User: Which surface of the phosphatase NudJ does this minibinder cover?

Target: MPIADGRWAPHVTVATIVSNGNQVLLVSENIAGRTVLNQPAGHLEPGESLQQAALRETLEETGWEVELTGLVGIYQWTAPDGSAFQRFTFAARPLQQRHDGPLDAAIEQALWLAPELLAGHSGLRSPLVAHCVAQWQAGALYPLSVLEVVS

Starting binder: SLEEQFKFIVENTDDPEEILKKVKELMQEGIKDEKTAIKIHKSIRKYLPDMPELAHTLFMALVEFSQKLNQ

A model of the two together, with the target as the first chain:
Amino acid sequence: MPIADGRWAPHVTVATIVSNGNQVLLVSENIAGRTVLNQPAGHLEPGESLQQAALRETLEETGWEVELTGLVGIYQWTAPDGSAFQRFTFAARPLQQRHDGPLDAAIEQALWLAPELLAGHSGLRSPLVAHCVAQWQAGALYPLSVLEVVS
Amino acid sequence: SLEEQFKFIVENTDDPEEILKKVKELMQEGIKDEKTAIKIHKSIRKYLPDMPELAHTLFMALVEFSQKLNQ
Repeated sequence: MPIADGRWAPHVTVATIVSNGNQVLLVSENIAGRTVLNQPAGHLEPGESLQQAALRETLEETGWEVELTGLVGIYQWTAPDGSAFQRFTFAARPLQQRHDGPLDAAIEQALWLAPELLAGHSGLRSPLVAHCVAQWQAGALYPLSVLEVVS
Repeated sequence: SLEEQFKFIVENTDDPEEILKKVKELMQEGIKDEKTAIKIHKSIRKYLPDMPELAHTLFMALVEFSQKLNQ
């Protein structure tokens, strides 16, 4: 846990909107007996860049190797249980399917879906799922160069 | 129209399990492309606002059917 000596910190997460034609790549998972949809997503881990985390989570959860094409946005969200998230959402295009399905046992399946089916639905992991897609559809895309690892 | 058929089912059927069965049949027979799938999605949101568990189950069925269209 990258928590600094009792100082409060949010969860830093990444997510990736992978698009192919008129569809986007989603994962399904069971949360407390309820199937929910999300972008491929997960926590930033020690030693990796935000871009590396996005590529890793996408491969682990969907089996797809992808090329990041930009940053859609940076979102703050507080879950109903009080957990705070700082989510970096990327856009990407698919390069190659390395596996027929997810490598992560927590993910039930990866699936391609028209983004219109995400609008206003309570079966999403969080409100960020539909919000990020809507922003991406509206043209939100920033160059990856805004994200720099300074060493 | 798919919306009118959906509305008829919801208005004339009291049992949620029977609504689920009839709407799945409507999906099987009426969804031919992404546009018709989107129409069913809108109908779920419009006509089942007070039945969130049924709406969720129907949404997941719609997602599964949409995947078959990709095959």

Expert: It covers strands bearing target Gln23, Arg34, Thr35, Leu37 and Leu111 to Leu113, plus the helix and loops from Ala114 to Gly123, using its own third and fourth helices. Every structure and binding effect described here is computed, not measured. Each variant is compared with the template, the best design so far.

User: What do R45T and V63M do together?

Expert: The variant ranks lower. In helix 4, Met63 extends valine's contact with target Leu113 to Leu37 and Leu117, but binder Phe59 loses Leu37. In helix 3, Thr45 gives up arginine's contact with target Ala119. Either substitution could be responsible.

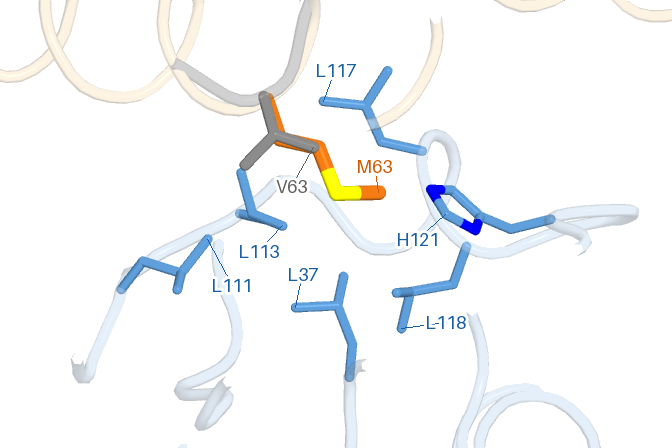
V63M near target Leu37, Leu113 and Leu117, with the old side chain gray, the new one orange and target residues blue. Dashes in these pictures mark polar contacts in a single prediction; only those that persist from model to model count as bonds in the text.

User: And F59Q?

Expert: It ranks about level, so the template stays. Phenylalanine rests against target Leu37 and His121; glutamine keeps His121 and hydrogen-bonds to Gly120 and Ser122. These bonds, with added packing by binder Arg45 and Met60, may offset the lost ring.

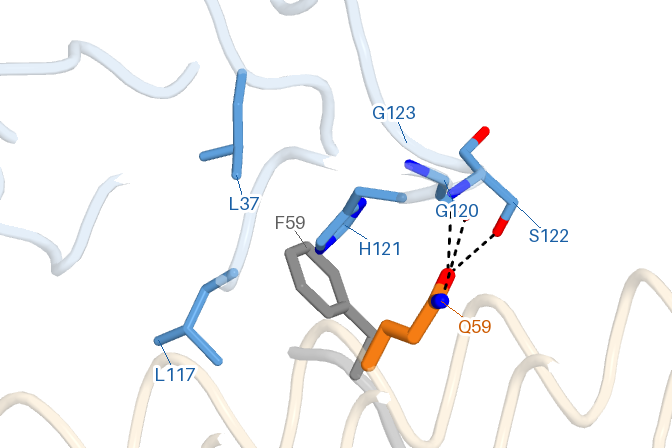
F59Q near target Leu37, Gly120, His121 and Ser122.

User: How does A55K fare?

Expert: It comes out ahead and becomes the template. The contacts don't explain why: alanine in helix 4 only grazes target His121, lysine has no lasting partner, and binder Phe59 loses target Leu37.

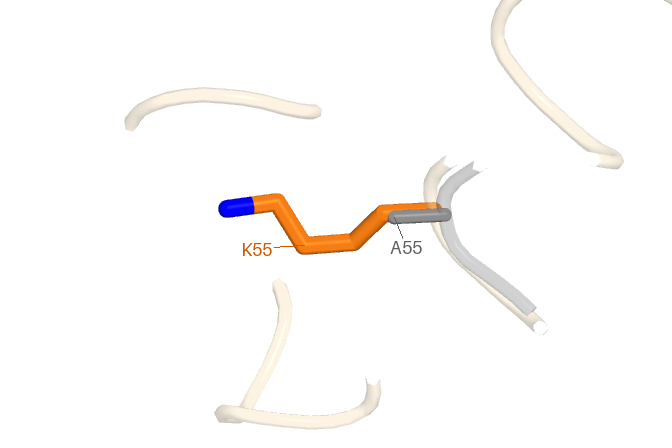
A55K, with no target residue close enough to draw.

User: What about H56N?

Expert: This variant underperforms in silico. Histidine in helix 4 lies against target Arg34 and hydrogen-bonds to the Thr35 backbone. Asparagine bonds to the target's Gly123 backbone instead, and binder Glu53 loses its salt bridge to target Arg34, probably a poor trade.

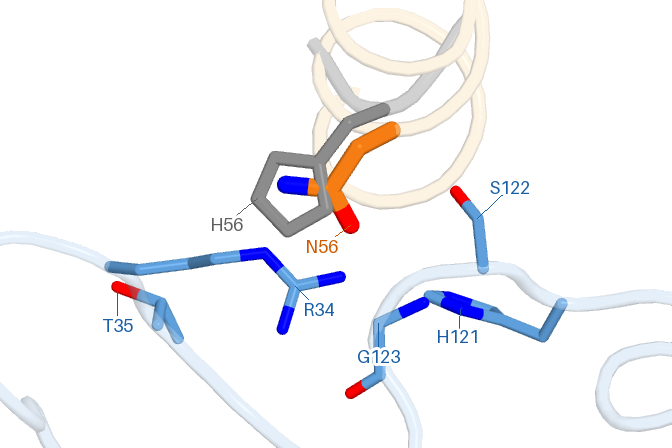
H56N near target Arg34, Thr35 and Gly123.

User: And H56D?

Expert: It also ranks lower. Aspartate leaves target Arg34 and Thr35 to bond with Ser122, and the salt bridge from binder Glu53 again disappears. New contacts from binder His41, Phe59 and Met60 apparently cannot compensate.

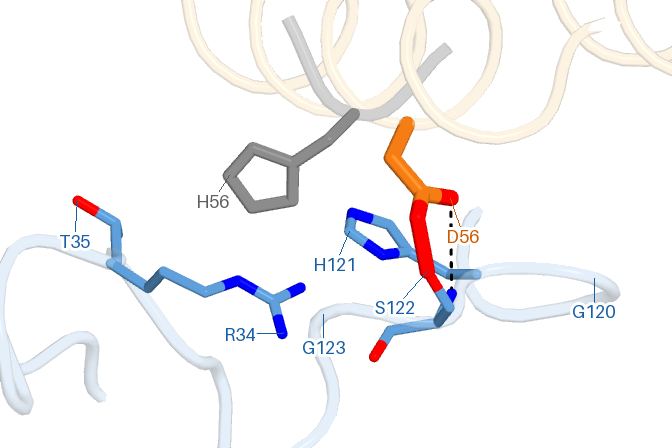
H56D near target Arg34, Thr35 and Ser122.

User: What happens with I38Y and N70L?

Expert: The pair falls far behind, with no reliable placement on the target. In the template, Ile38 in helix 3 touches target Glu116, while Asn70 in helix 4 hydrogen-bonds to target Gln23 and the Trp112 backbone. Tyrosine may be too bulky, and leucine's side chain cannot form those bonds, but their effects aren't separated.

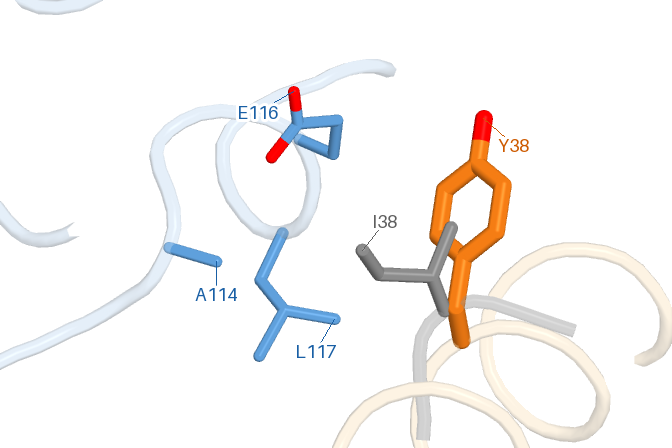
I38Y near target Ala114, Glu116 and Leu117.

User: How about H56R with E64K?

Expert: This variant outperforms the template in silico and replaces it. Arg56 keeps histidine's contacts with target Arg34 and Thr35 and adds Ser122 and Gly123, despite bringing two positive charges together. Binder Met60 gains target His121. Position 64, also in helix 4, has no steady contact before or after, though it may still contribute.

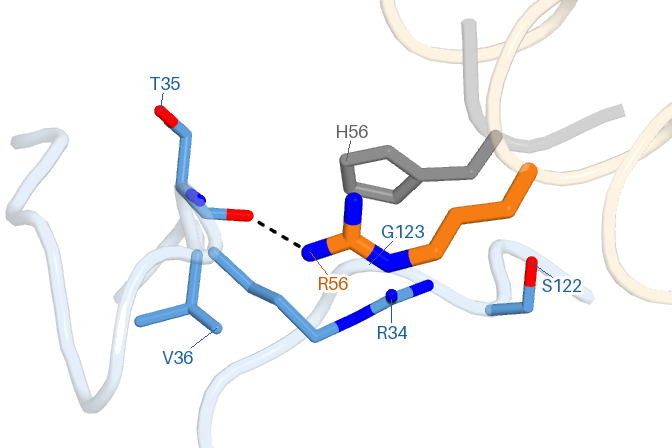
H56R near target Arg34, Thr35, Ser122 and Gly123.

User: What do R56G and F59Y do?

Expert: They rank far lower, and the complex becomes uncertain. Glycine removes the side chain lying against target Arg34, Ser122 and Gly123 and may loosen the helix. Tyrosine adds a hydroxyl where phenylalanine meets target Gly120 and His121. Either could hurt.

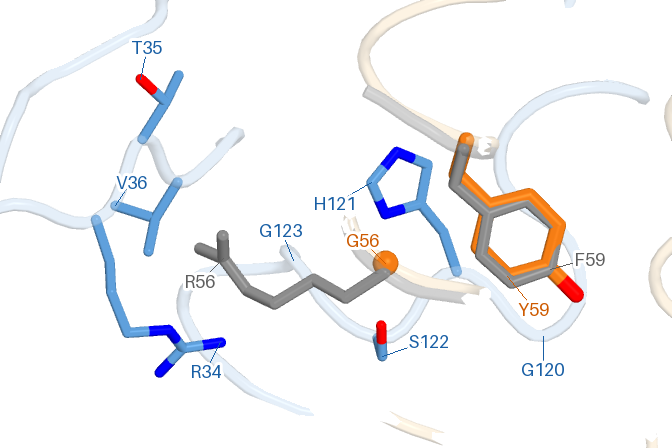
R56G and F59Y near target Arg34, Thr35 and Gly120 to Gly123.

User: And H41W?

Expert: It comes out far behind, without a trustworthy binding position. Histidine in helix 3 touches target Leu117 and hydrogen-bonds to the Glu116 and Ala119 backbone. The larger tryptophan probably cannot reproduce that fit.

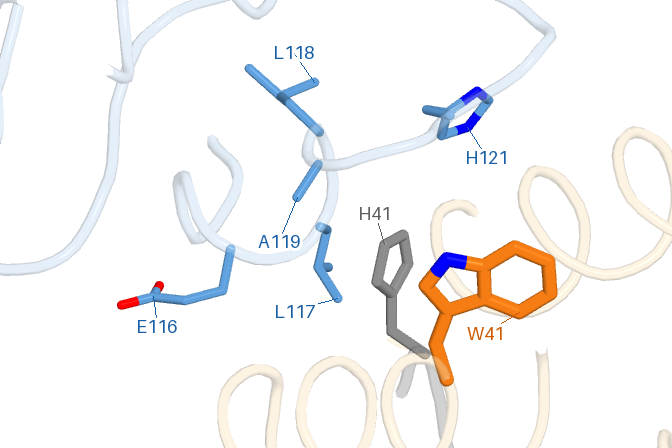
H41W laid onto the template's pose, near target Glu116, Leu117 and Ala119.

User: How does M60S fare?

Expert: It underperforms heavily in silico, and no dependable arrangement emerges. Methionine reaches from helix 4 to target Thr35, Leu37 and His121; serine is likely too short and polar to fill that space.

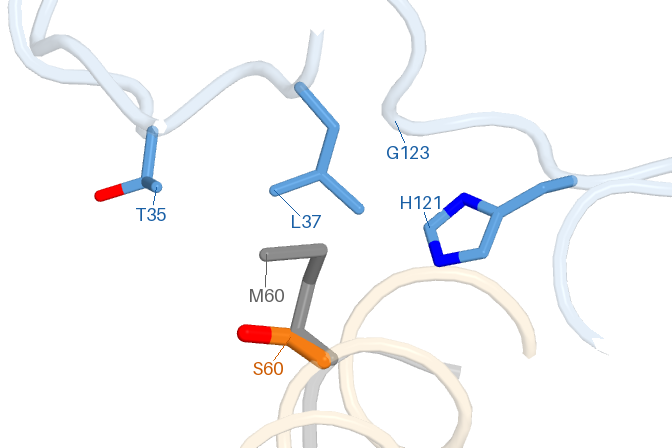
M60S laid onto the template's pose, near target Thr35, Leu37 and His121.

User: What about D14K with H41F?

Expert: The variant ranks far lower and cannot be placed reliably. Binder Asp14 sits in a loop without steady target contact. Phenylalanine cannot make histidine's bonds to target Glu116 and Ala119, a plausible cause, though the charge reversal may matter too.

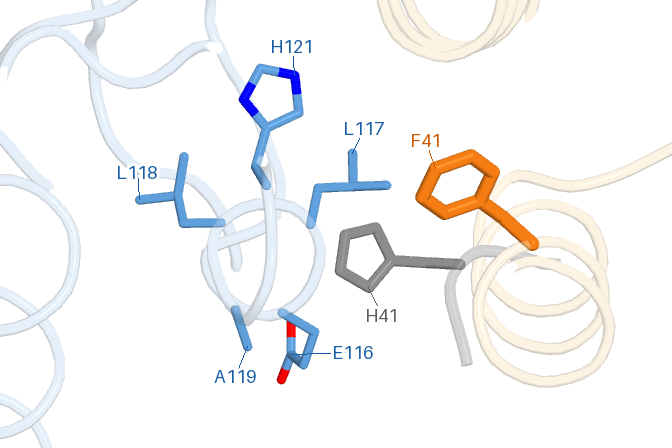
H41F near target Glu116, Leu117 and Ala119.

User: And E53Q?

Expert: It falls far behind in the prediction, leaving the docking unresolved. Glutamate in helix 4 forms the salt bridge to target Arg34. Glutamine has a similar shape but is neutral, suggesting that the charge itself matters.

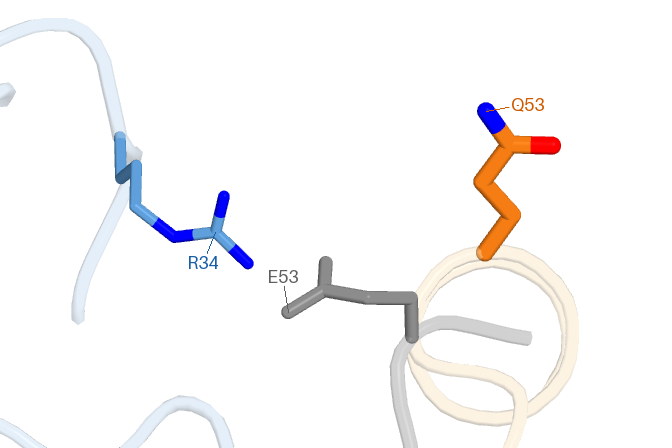
E53Q laid onto the template's pose, near target Arg34.

User: What happens with R56N and F59R?

Expert: Together they rank far lower, with no convincing complex. Asparagine lacks arginine's reach across target Arg34, Ser122 and Gly123, while Arg59 puts a charge where a ring meets target Gly120 and His121. Both may contribute.

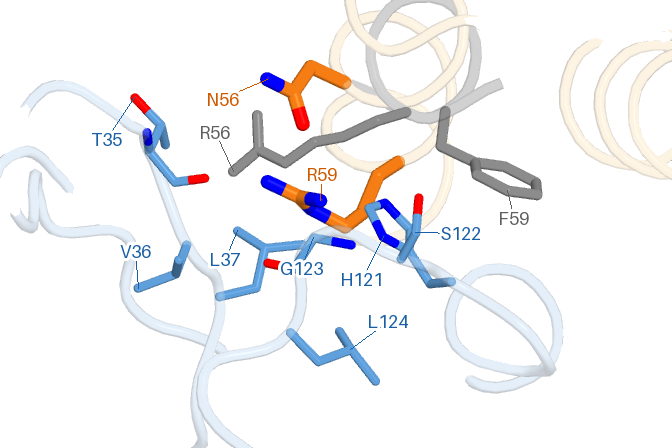
R56N and F59R laid onto the template's pose, near target Thr35, Leu37 and His121 to Leu124.

User: How about E34D with R56Y?

Expert: This pair ranks higher and becomes the template. In helix 3, Asp34 retains glutamate's contact with target Ala114 and adds a hydrogen bond to Gln23. Tyr56 keeps target Arg34, Gly123 and the Thr35 backbone bond, dropping Ser122 but presumably relieving charge repulsion. Binder His41 gains a bond to the target's Leu117 backbone, while binder Met60 loses target His121. Neither substitution can take sole credit.

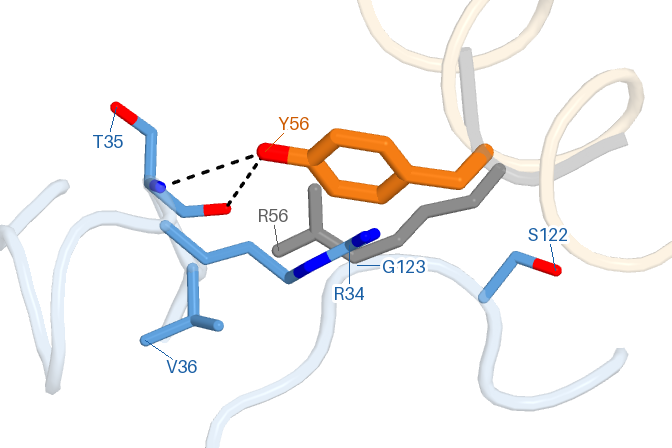
R56Y near target Arg34, Thr35 and Gly123.

User: What do R45K and Y56R do?

Expert: They underperform by a wide margin in silico. Lys45 preserves the contact with target Ala119, but Arg56 returns a positive charge beside target Arg34 and trades Gly123 for Ser122. Binder His41 loses its bond to target Leu117, although binder Met60 regains target His121. Repulsion may be part of the cost.

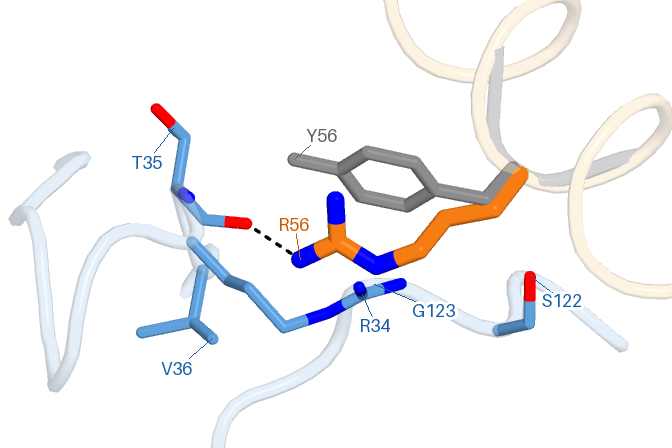
Y56R near target Arg34, Thr35 and Ser122.

User: And Y56H with V63I?

Expert: The variant comes out far behind. His56 hydrogen-bonds to target Arg34 and Ser122 but lacks tyrosine's Thr35 bond and Gly123 contact. Ile63 touches target Leu113 as valine does, and binder His41 loses its bond to target Leu117. The lost backbone bonds may outweigh the gains.

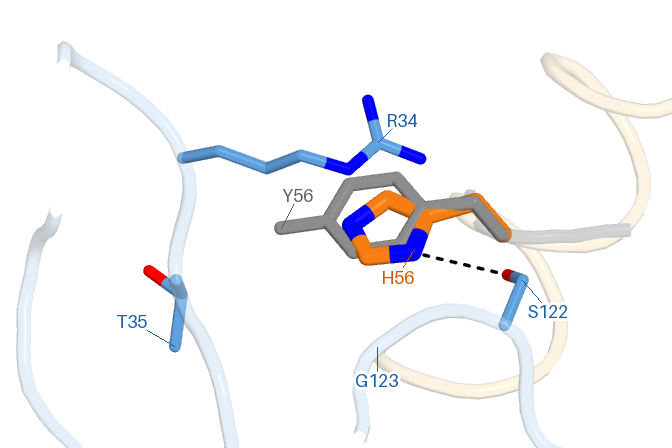
Y56H near target Arg34, Thr35, Ser122 and Gly123.

User: What about A37G with Y56R?

Expert: It ranks far lower. Binder position 37 only brushes target Leu117 either way, though glycine may destabilize helix 3. Arg56 again sits beside positive target Arg34 and loses Gly123. Binder Asp34 and His41 lose their respective bonds to target Gln23 and Leu117. The cause isn't isolated.

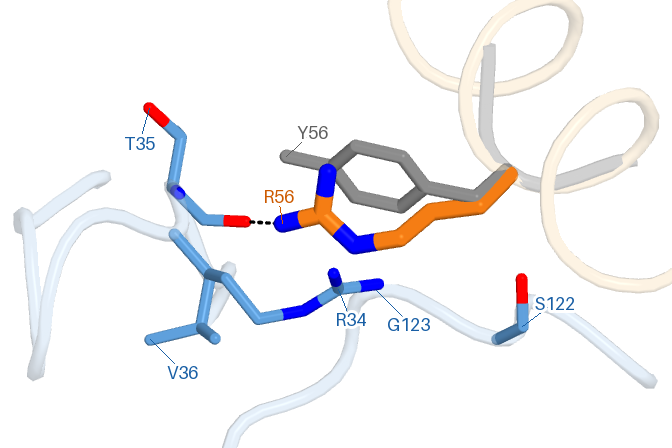
Y56R near target Arg34, Thr35 and Gly123.

User: Which design is best overall?

Expert: The one carrying E34D, A55K, H56Y and E64K. It ranks far higher than the start, with a confidently predicted interface.

Final binder: SLEEQFKFIVENTDDPEEILKKVKELMQEGIKDDKTAIKIHKSIRKYLPDMPELKYTLFMALVKFSQKLNQ

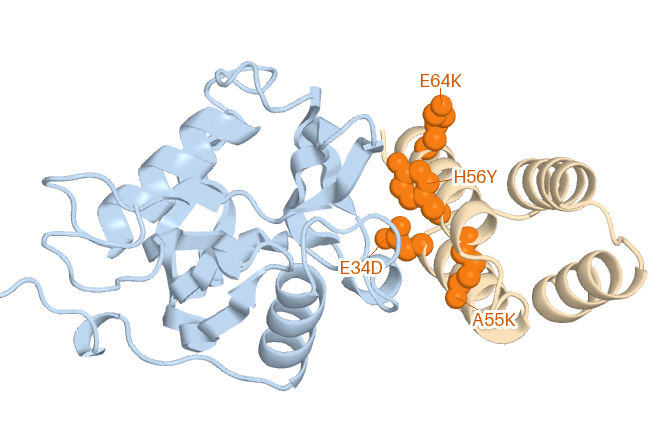
The whole final complex, target pale blue and binder pale orange, with side chains that differ from the start as orange spheres.

User: What does this target want from a binder?

Expert: Around target Arg34, the predictions favor a negative Glu53 and a large residue at binder position 56 that also bonds to the target's Thr35 backbone. Neutral tyrosine looks best there, though it arrives alongside Asp34. They also favor compact, hydrogen-bonding His41 beside target Leu117 and Ala119, and long, hydrophobic Met60 against target Thr35.

Binder Ile38, Phe59, Leu62 and Val63 supply further nonpolar packing, though position 59 tolerates glutamine, and Arg45 covers target Ala119. Polar Asp34, Gln67 and Asn70 on the binder provide hydrogen bonds to target Gln23 and the Trp112 backbone. Binder Lys55 and Lys64 are retained without an evident interface role.

The predictions disfavor neutralizing position 53, asparagine or aspartate at 56, serine at 60 and tryptophan at 41. Paired substitutions also argue, less certainly, against glycine in these helices and against replacing His41 or Asn70 with side chains that cannot hydrogen-bond.